# A nanobody against an SRPBCC family protein, substitution by substitution

The nanobody covered a mixed surface on its target, an SRPBCC family protein from Actinomycetota. A helical stretch offered phenylalanine, leucine and valine side chains, followed by arginines and a lysine, while neighboring strands and loops added methionines, aromatic rings and a few polar groups.

Target sequence: MVRPLCGCGRDSGQYRVPVIRVEVSREYPTTTAAAFDYITDPANWPDYWPDLIRVETPERSWAEPGDEMRLRMRFMRSEVVMQMALDRLVPAQVVEYHSRQDGMPELRHERHWEQRDNGFRYRIAVSYEPRPGAKGFFDRVLVRRGVKKALTRTLDNLESRLT

Starting nanobody: QVKLEESGGGLVQAGGSLRLSCAASERPSSLQAMAWFRQAPGAEREFVAVISWSDGSTYYADSVKGRFTISRDNAKVTVYLQMNNLKREDTAVYFCAVILGGDGFAVFLQYYYWGQGTQVTVSS

Predicted complex (target, then binder):
Amino acid sequence: MVRPLCGCGRDSGQYRVPVIRVEVSREYPTTTAAAFDYITDPANWPDYWPDLIRVETPERSWAEPGDEMRLRMRFMRSEVVMQMALDRLVPAQVVEYHSRQDGMPELRHERHWEQRDNGFRYRIAVSYEPRPGAKGFFDRVLVRRGVKKALTRTLDNLESRLT
Amino acid sequence: QVKLEESGGGLVQAGGSLRLSCAASERPSSLQAMAWFRQAPGAEREFVAVISWSDGSTYYADSVKGRFTISRDNAKVTVYLQMNNLKREDTAVYFCAVILGGDGFAVFLQYYYWGQGTQVTVSS
């Protein structure tokens, strides 16, 4: 089931839970097809994915809705596991997936490849529902800033791989 | 390691004011925020106020909103809590916290370093 990422409610006429969305983009000189093939191949993820130690399920595919991956990520002096599930993939256009980590809200991820005259625009976004109370402040202010930094680092790392 | 030095607690009459301070011995590279928590006898530690280190934005528990003000001095890596119109239920040990977090996909995990606490006692 695909959920709205824009904060739209599930029921008409009821209060909606706010959705935090962080989006960044950058233009690259490669074709959408070549960039898509590089970016979506799990063998290449350690080359550009910030703080990724390794893919723990390297034998799995990442091609069809329902495909799942487990990633081991560095966090300060510790490691955490991120579980991912593919929701939608349209070659050279769109990837949507969601991820979970213990103690955090579920993240919804979008990646878009948008054709341009001399390359493409790579647009990436993360959305999540803030937790109630004081944790909601952390989610709206501190977590949002950290997510923006992570997405920006992803775009930075791709410059040497797509240019 | 960062060390936190709290001060400013004490005994005060209801309706009075106190100002707490908490200085960090150094600025950690992953500093995201500094905060105040409190713990009354026999109770769990509860959130009081937080200030973001990057943009200075603040958030308060409902029980202290309008009476307490959190502020910071970036150069001294110091957070303050101005407590006005104090009430008996504000009696607690107040703890300063430094909130750290990383960049990347593990950014949602946060680590807290805690001070030793400073006692605030509000008498009728």
């Amino acid at each position: 089931m695909v959920r709205p990422l824009c904060g739209c409610g599930r029921d008409s006429g009821q209060y909606r839970v706010p959705v935090i969305r962080v989006e960044v983009s950058r233009e690259y000189p490669t074709t959408t097809a070549a960039a898509f093939d590089y970016i979506t191949d799990p063998a290449n993820w350690p080359d550009y994915w910030p703080d990724l130690i390794r893919v723990e399920t390297p034998e799995r595919s990442w091609a069809e809705p329902g495909d799942e991956m487990r990633l081991r990520m560095r966090f300060m002096r510790s490691e955490v596991v991120m579980q991912m599930a593919l929701d939608r993939l349209v070659p050279a256009q769109v990837v949507e997936y969601h991820s979970r980590q213990d103690g955090m809200p579920e993240l919804r991820h979008e990646r878009h490849w948008e054709q341009r005259d001399n390359g493409f625009r790579y647009r990436i976004a993360v959305s999540y529902e803030p937790r109630p109370g004081a944790k909601g402040f952390f989610d709206r202010v501190l977590v949002r800033r950290g997510v923006k930094k992570a997405l920006t680092r992803t775009l930075d790392n791709l410059e040497s791989r797509l240019t | 390691q960062v060390k936190l030095e709290e001060s400013g607690g004490g005994l005060v009459q209801a309706g009075g004011s106190l100002r707490l301070s908490c200085a960090a011995s150094e600025r950690p590279s992953s500093l995201q925020a500094m905060a105040w928590f409190r713990q009354a006898p026999g109770a769990e530690r509860e959130f009081v106020a937080v200030i973001s280190w990057s943009d200075g934005s603040t958030y308060y528990a409902d029980s202290v909103k309008g009476r307490f003000t959190i502020s910071r001095d970036n150069a001294k890596v110091t957070v303050y809590l101005q407590m006005n119109n104090l009430k008996r239920e504000d009696t607690a040990v107040y703890f300063c916290a430094v909130i750290l977090g990383g960049d990347g996909f593990a950014v949602f995990l946060q680590y807290y370093y805690w001070g030793q606490g400073t006692q605030v006692t509000v008498s009728s």

All structures and changes in binding described here were predicted, and none was measured. Residues are numbered sequentially along each chain, not by an antibody scheme. Each round began from the best design so far, called the parent.

At the start, the binder's third variable loop, CDR3, made most of the contacts, reaching both helices and strands. CDR1, CDR2 and framework Phe47 lay along the helical stretch.

## Round 1: G104D, L109V

These CDR3 substitutions were computed to be unfavorable. In the parent, binder Gly104 grazed target Pro50, Asp51 and Ala150, while binder Leu109 rested against target Phe75, Val80 and Met104. The variant could not be placed reliably. An aspartate may have been repelled by target Asp51, but the two substitutions' effects could not be separated.

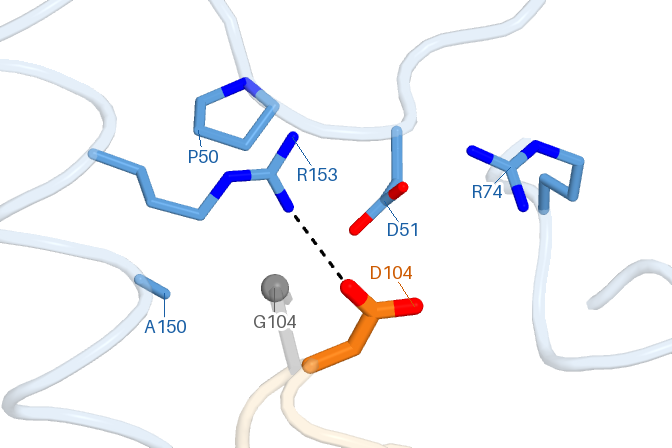
G104D near target Pro50, Asp51 and Arg153, with the old side chain gray, the new one orange and target residues blue. In every panel, a dashed line is a polar contact in that particular model; the text goes by what most predictions agree on, which may be fewer bonds.

## Round 2: S52N, D55I, F105Y

This combination was predicted to be damaging. Binder Ser52 and Asp55, in CDR2, had only brushed the target around Val141. Binder Phe105 was much more engaged, sitting among target Trp49, Met73, Met82 and His109, with a backbone hydrogen bond to target Gln101. A tyrosine hydroxyl might suit that largely nonpolar site poorly, though no dependable model emerged to show it.

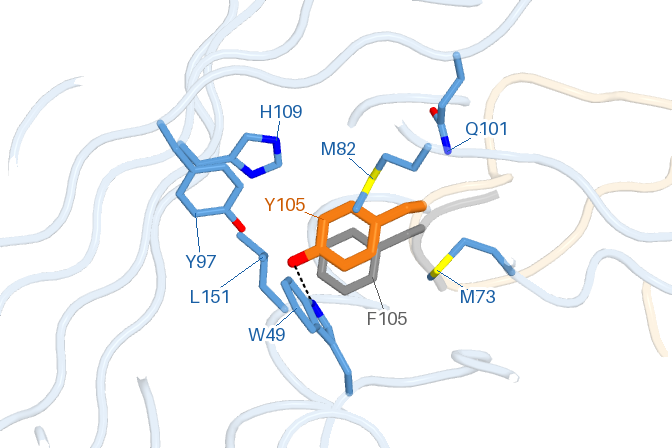
F105Y among target Trp49, Met73, Met82 and His109.

## Round 3: F105R

Arginine alone at binder position 105 was computed to be unfavorable. Its new contacts were uncertain, but the result could be assigned to one substitution. Replacing the ring beside target Trp49 and Met73 with a charged group probably sacrificed packing and added the cost of stripping water from a charge.

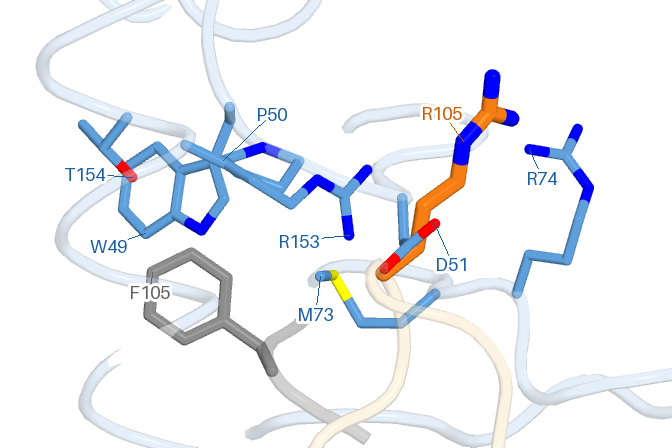
F105R laid onto the parent's pose, near target Trp49, Asp51 and Met73.

## Round 4: L109W, Y111L

The pair was predicted to be tolerated, with no clear gain, so the parent stayed. Binder Trp109 kept target Phe75 and Val80 but lost Met104. Binder Leu111 held target Phe75 while giving up Met76 and the tyrosine's hydrogen bond to Ser78. Binder Leu100 also left target Met76. This edge of the interface appeared able to absorb some rearrangement.

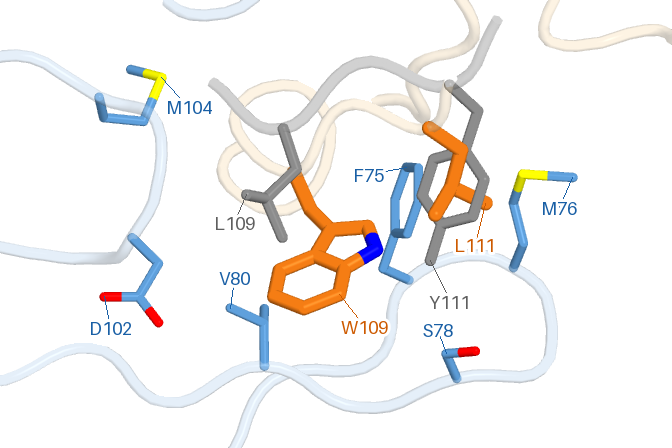
L109W and Y111L beside target Phe75, Met76, Ser78 and Val80.

## Round 5: L31E, Y112M

Together these were computed to be unfavorable. Binder Leu31, in CDR1, had no consistent target contact, and binder Tyr112 only skimmed target Phe138. The variant had no trustworthy placement, and the contacts did not explain the loss.

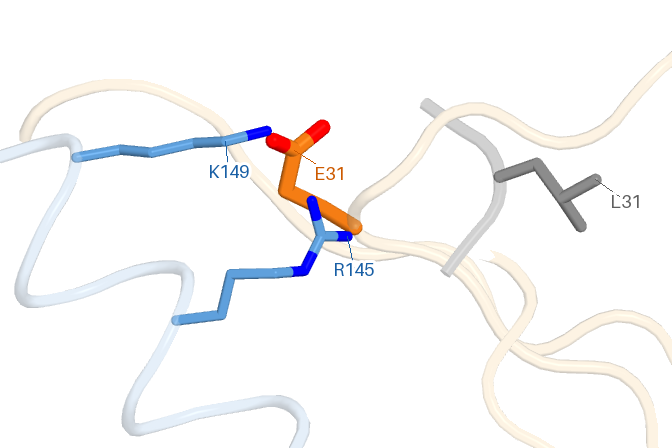
L31E superimposed on the parent's pose, with target Arg145 and Lys149.

## Round 6: Q32Y

This single CDR1 substitution was predicted to be damaging. Binder Gln32 had leaned on Leu142 in the target's helical stretch. The tyrosine's position remained unresolved, but a rigid ring may have fitted that space less readily than a slim, flexible side chain.

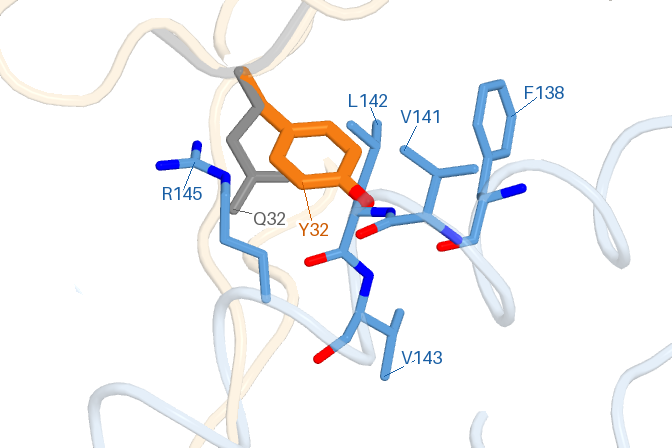
Q32Y laid onto the parent's pose, beside target Leu142 and Arg145.

## Round 7: G104F

Phenylalanine at binder position 104 was computed to be unfavorable. The glycine had lain close to target Pro50, Asp51, Gly146, Ala150 and Arg153, and the variant gave no convincing complex. As with the earlier aspartate, there may have been too little room, or the loop may have needed backbone angles that glycine adopts most easily.

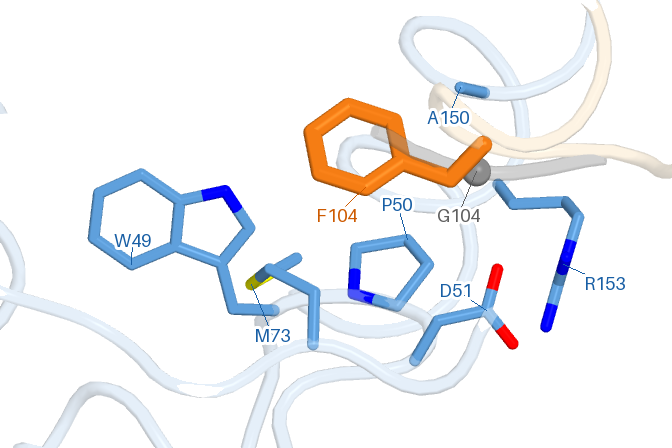
G104F among target Pro50, Asp51, Ala150 and Arg153.

## Round 8: L109N

L109N was predicted to be advantageous, and the variant became the parent. Binder Asn109 retained target Phe75 but dropped the leucine's contacts with Val80 and Met104, and binder Tyr111 lost target Met76.

Those losses did not explain the gain. The loop may have settled differently, since in the new parent binder Asp103 formed a salt bridge with target Arg153 and a backbone hydrogen bond with target Ala150.

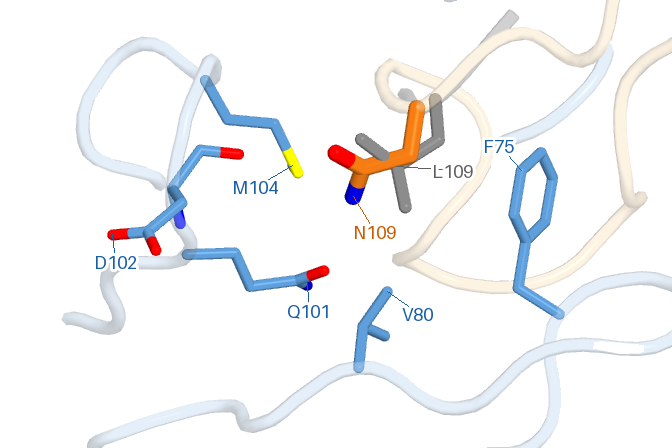
L109N near target Phe75, Val80, Gln101 and Met104.

## Round 9: L100F, D103K, F108Y

This set was predicted to be severely damaging, and its binding geometry was unclear. Binder Leu100 had touched target Met76, while binder Phe108 had nestled among target Met104, Pro105, Leu107, Tyr128 and Val143, where a hydroxyl could be costly to bury. D103K reversed a charge that had paired with target Arg153 and lain beside target Lys149. Any of the three could have contributed.

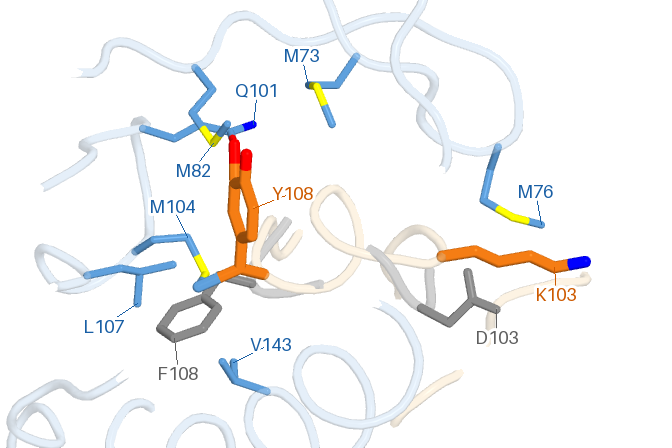
F108Y and D103K, with target Met73, Met104, Leu107 and Val143.

## Round 10: N109I

Isoleucine at binder position 109 was computed to be unfavorable, so asparagine stayed. The new side chain reached target Val80 as well as Phe75, but binder Ser57 lost its hold on target Phe137. As with leucine, extra nonpolar contact here accompanied a poorer prediction, perhaps because it altered how the rest of the binder sat.

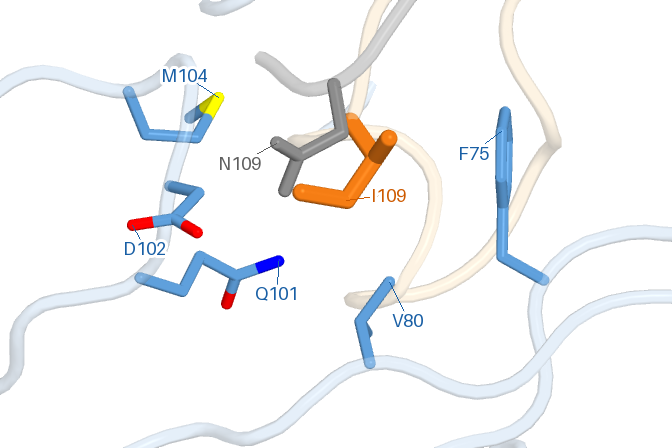
N109I beside target Phe75, Val80 and Met104.

## Round 11: F105L, N109L

The two leucines were predicted to be tolerated, leaving the parent unchanged. Binder Leu105 kept target Trp49 and the backbone hydrogen bond to Gln101, exchanging target His109 and Leu151 for Ala150. Binder Leu109 regained target Val80 and Met104. Because leucine had earlier fared worse than asparagine there, F105L may have compensated, although it was not tested alone.

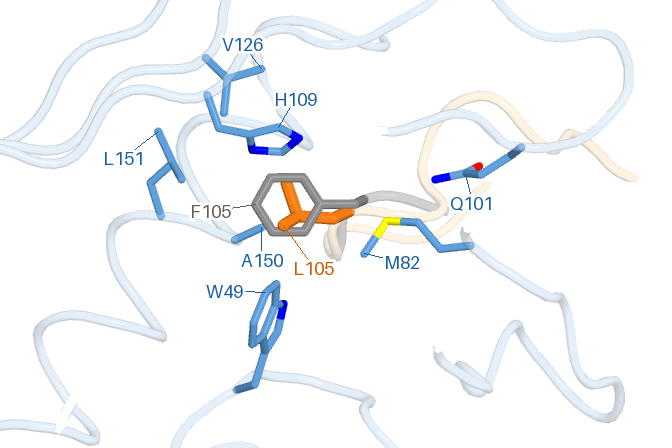
F105L among target Trp49, Gln101, His109 and Ala150.

## Round 12: Q32W, D103R, F105M

These substitutions were computed to be strongly unfavorable, with no reliable bound arrangement. They altered the binder's contacts with target Leu142, Arg153 and Trp49, respectively. A ring at binder position 32 echoed round 6, and a positive charge at 103 echoed round 9. Crowding and repulsion were thus plausible, but the methionine could not be excluded as a cause.

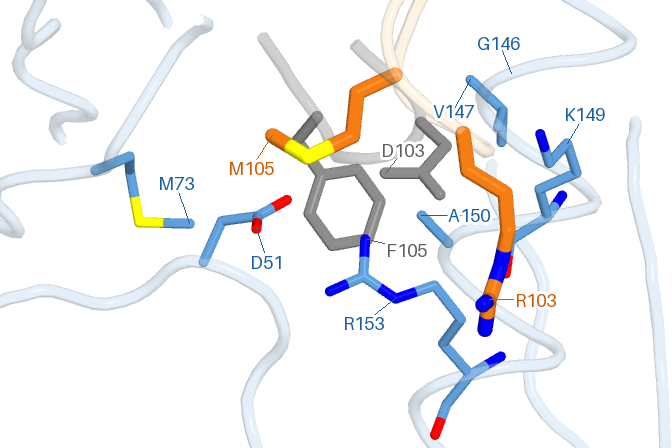
F105M and D103R overlaid on the parent's pose, near target Met73, Lys149 and Arg153.

## Round 13: Q110M

On its own, Q110M was predicted to be severely damaging. Binder Gln110 had rested on target Phe138, and the variant could not be positioned with confidence. Methionine has a similar reach but lacks glutamine's amide. The one known contact did not account for so large an effect in this parent.

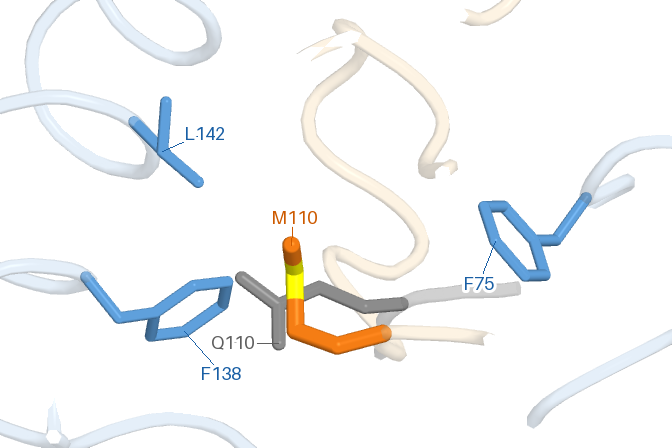
Q110M with target Phe75, Phe138 and Leu142.

## Round 14: S57K, T58N, N109D

The trio was computed to be unfavorable. In CDR2, binder Lys57 only grazed target Phe137, against which serine had packed, and binder position 58 remained marginal. Binder Asp109 left target Phe75 for Gly103 and a salt bridge with Arg131.

Meanwhile, binder Asp103 lost its bridge to target Arg153, though it also escaped the like charge of target Asp51, and binder Val107 lost target Gly146. The new ion pair seemed to come at the expense of existing contacts.

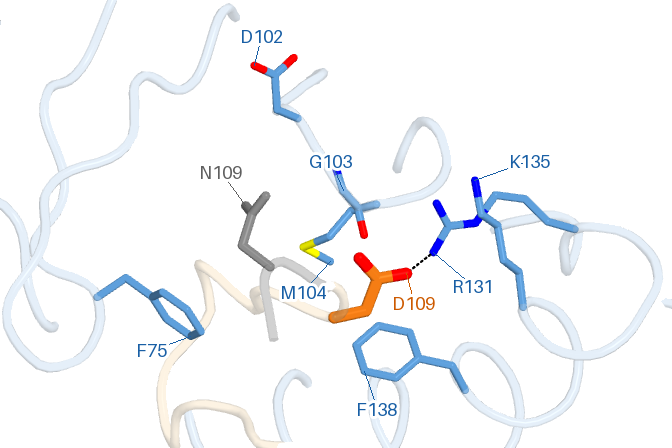
N109D near target Phe75, Gly103 and Arg131.

## Round 15: Q32E, Y111R

This pair was predicted to be highly advantageous, and both substitutions were carried forward. Binder Glu32 preserved the contact with target Leu142 and added salt bridges to target Arg145 and Lys149. Binder Arg111 traded target Phe75 for Met76 and approached the like charge of target Arg77.

Elsewhere, binder Asp103 gained a backbone hydrogen bond to target Arg153, binder Phe105 gained target Pro50 but lost its bond to Gln101, and binder Gln110 left target Phe138. Glutamate, which keeps glutamine's shape while complementing the basic helix, was the likelier source of the gain, but neither substitution was isolated.

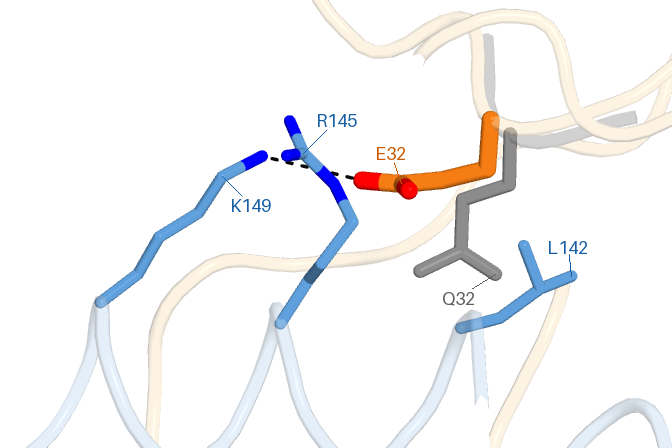
Q32E beside target Leu142, Arg145 and Lys149.

## Round 16: G102N, N109R, R111K

These CDR3 substitutions were computed to be strongly unfavorable. Binder Asn102 settled against target Gly146, and binder Lys111 kept target Met76 without the close approach to Arg77. Binder Arg109 retained target Phe75 and the hydrogen bond that asparagine had by then made to Gln101, adding target Val80, Met104 and a bond to the Asp102 backbone.

However, binder Phe105 lost target Trp49. The larger side chains may have gained local contacts while pulling the loop from a more valuable one.

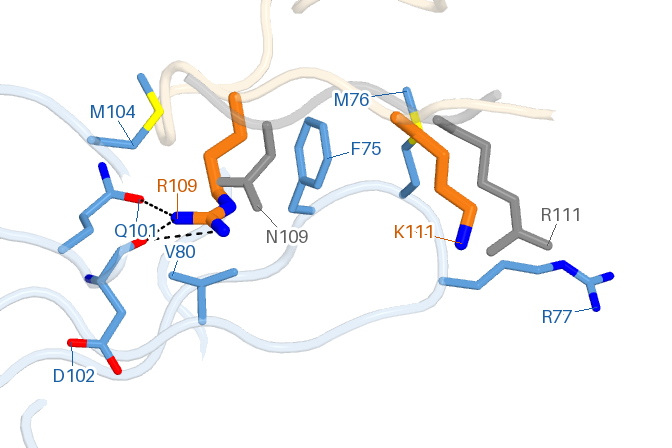
N109R and R111K with target Phe75, Met76, Arg77, Gln101 and Asp102.

## Round 17: S29E, F105L, Q110M

The combination was computed to be favorable and became the parent. Binder Glu29 made no lasting target contact. Binder Leu105 lay against target Trp49, Pro50 and Met73, with a hydrogen bond between its backbone and that of Pro50. Binder Met110 engaged target Leu142 and Val143, whereas glutamine had made only glancing contacts. Binder Arg111 gained target Phe75 and moved away from Arg77, while binder Phe108 lost target Asp139.

Q110M had been severely damaging in the round 13 prediction. Its effect therefore appeared to depend on the surrounding binder residues, and no single substitution could take the credit here.

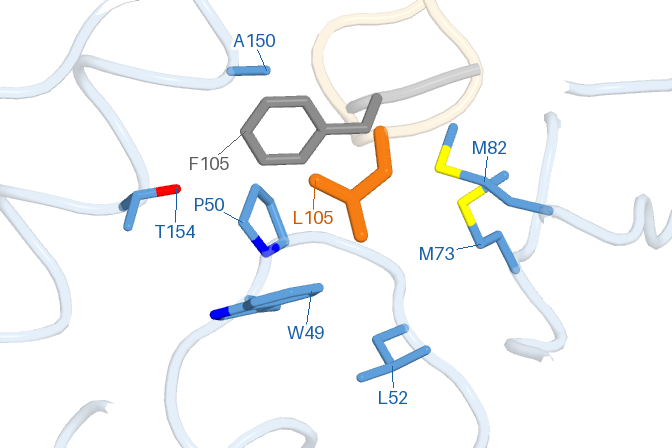
F105L among target Trp49, Pro50 and Met73.

## Round 18: I99L, L105T, F108L

This set was predicted to be severely damaging, and the parent was retained. Binder Ile99 had touched target Phe138, binder Leu105 had occupied the site at target Trp49, and binder Phe108 had filled the patch around target Leu107 and Tyr128. No credible complex emerged. Reshaping three hydrophobic contacts, two with smaller side chains, probably left too little packing.

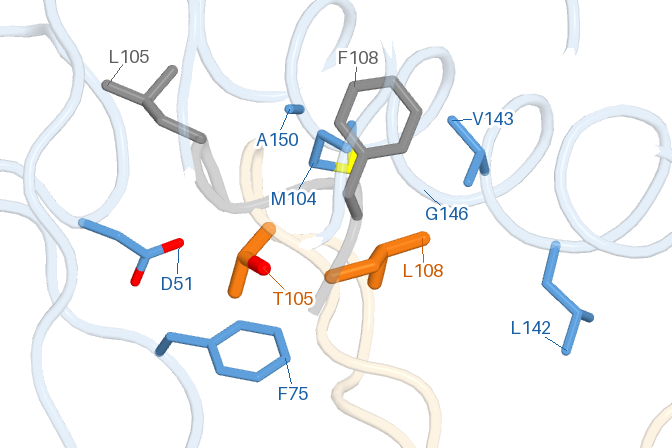
F108L and L105T with target Asp51, Phe75, Met104 and Val143.

## The final design

The best design came from round 17. It carried S29E, Q32E, F105L, L109N, Q110M and Y111R, had a confidently modelled interface, and was computed to be far more favorable than the start.

Final nanobody: QVKLEESGGGLVQAGGSLRLSCAASERPESLEAMAWFRQAPGAEREFVAVISWSDGSTYYADSVKGRFTISRDNAKVTVYLQMNNLKREDTAVYFCAVILGGDGLAVFNMRYYWGQGTQVTVSS

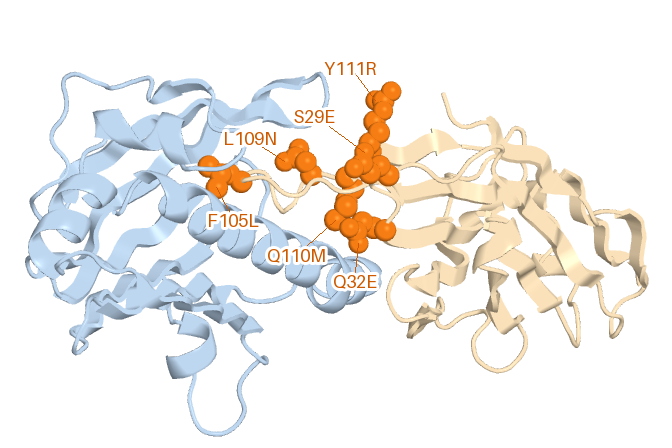
The whole final complex, with the target pale blue, the binder pale orange and side chains that differ from the start as orange spheres.

## What this target wants from a binder

The predictions favored a hydrophobic CDR3 core: leucine or phenylalanine at binder position 105 against target Trp49, and binder Phe108 against target Leu107, Tyr128 and Val143. Binder Val50, Tyr59 and Ile99 covered target Phe137 and Phe138, although these three and Phe108 were never varied singly.

They also favored acidic side chains facing the basic helix, with binder Glu32 reaching target Arg145 and Lys149, and binder Asp103 reaching target Arg153. Beside target Phe75, asparagine at binder position 109 was preferred to leucine or isoleucine. Binder Met110 and Arg111 supplied packing, but were supported only in combination with other substitutions.

The clearest things to avoid in the binder were tyrosine at 32, bulk in place of Gly104 and arginine at 105. Positive charge at 103 was suspect too, though tested only alongside other changes. Overall, the predictions favored keeping the core seated and the charges paired over adding contacts at any one residue.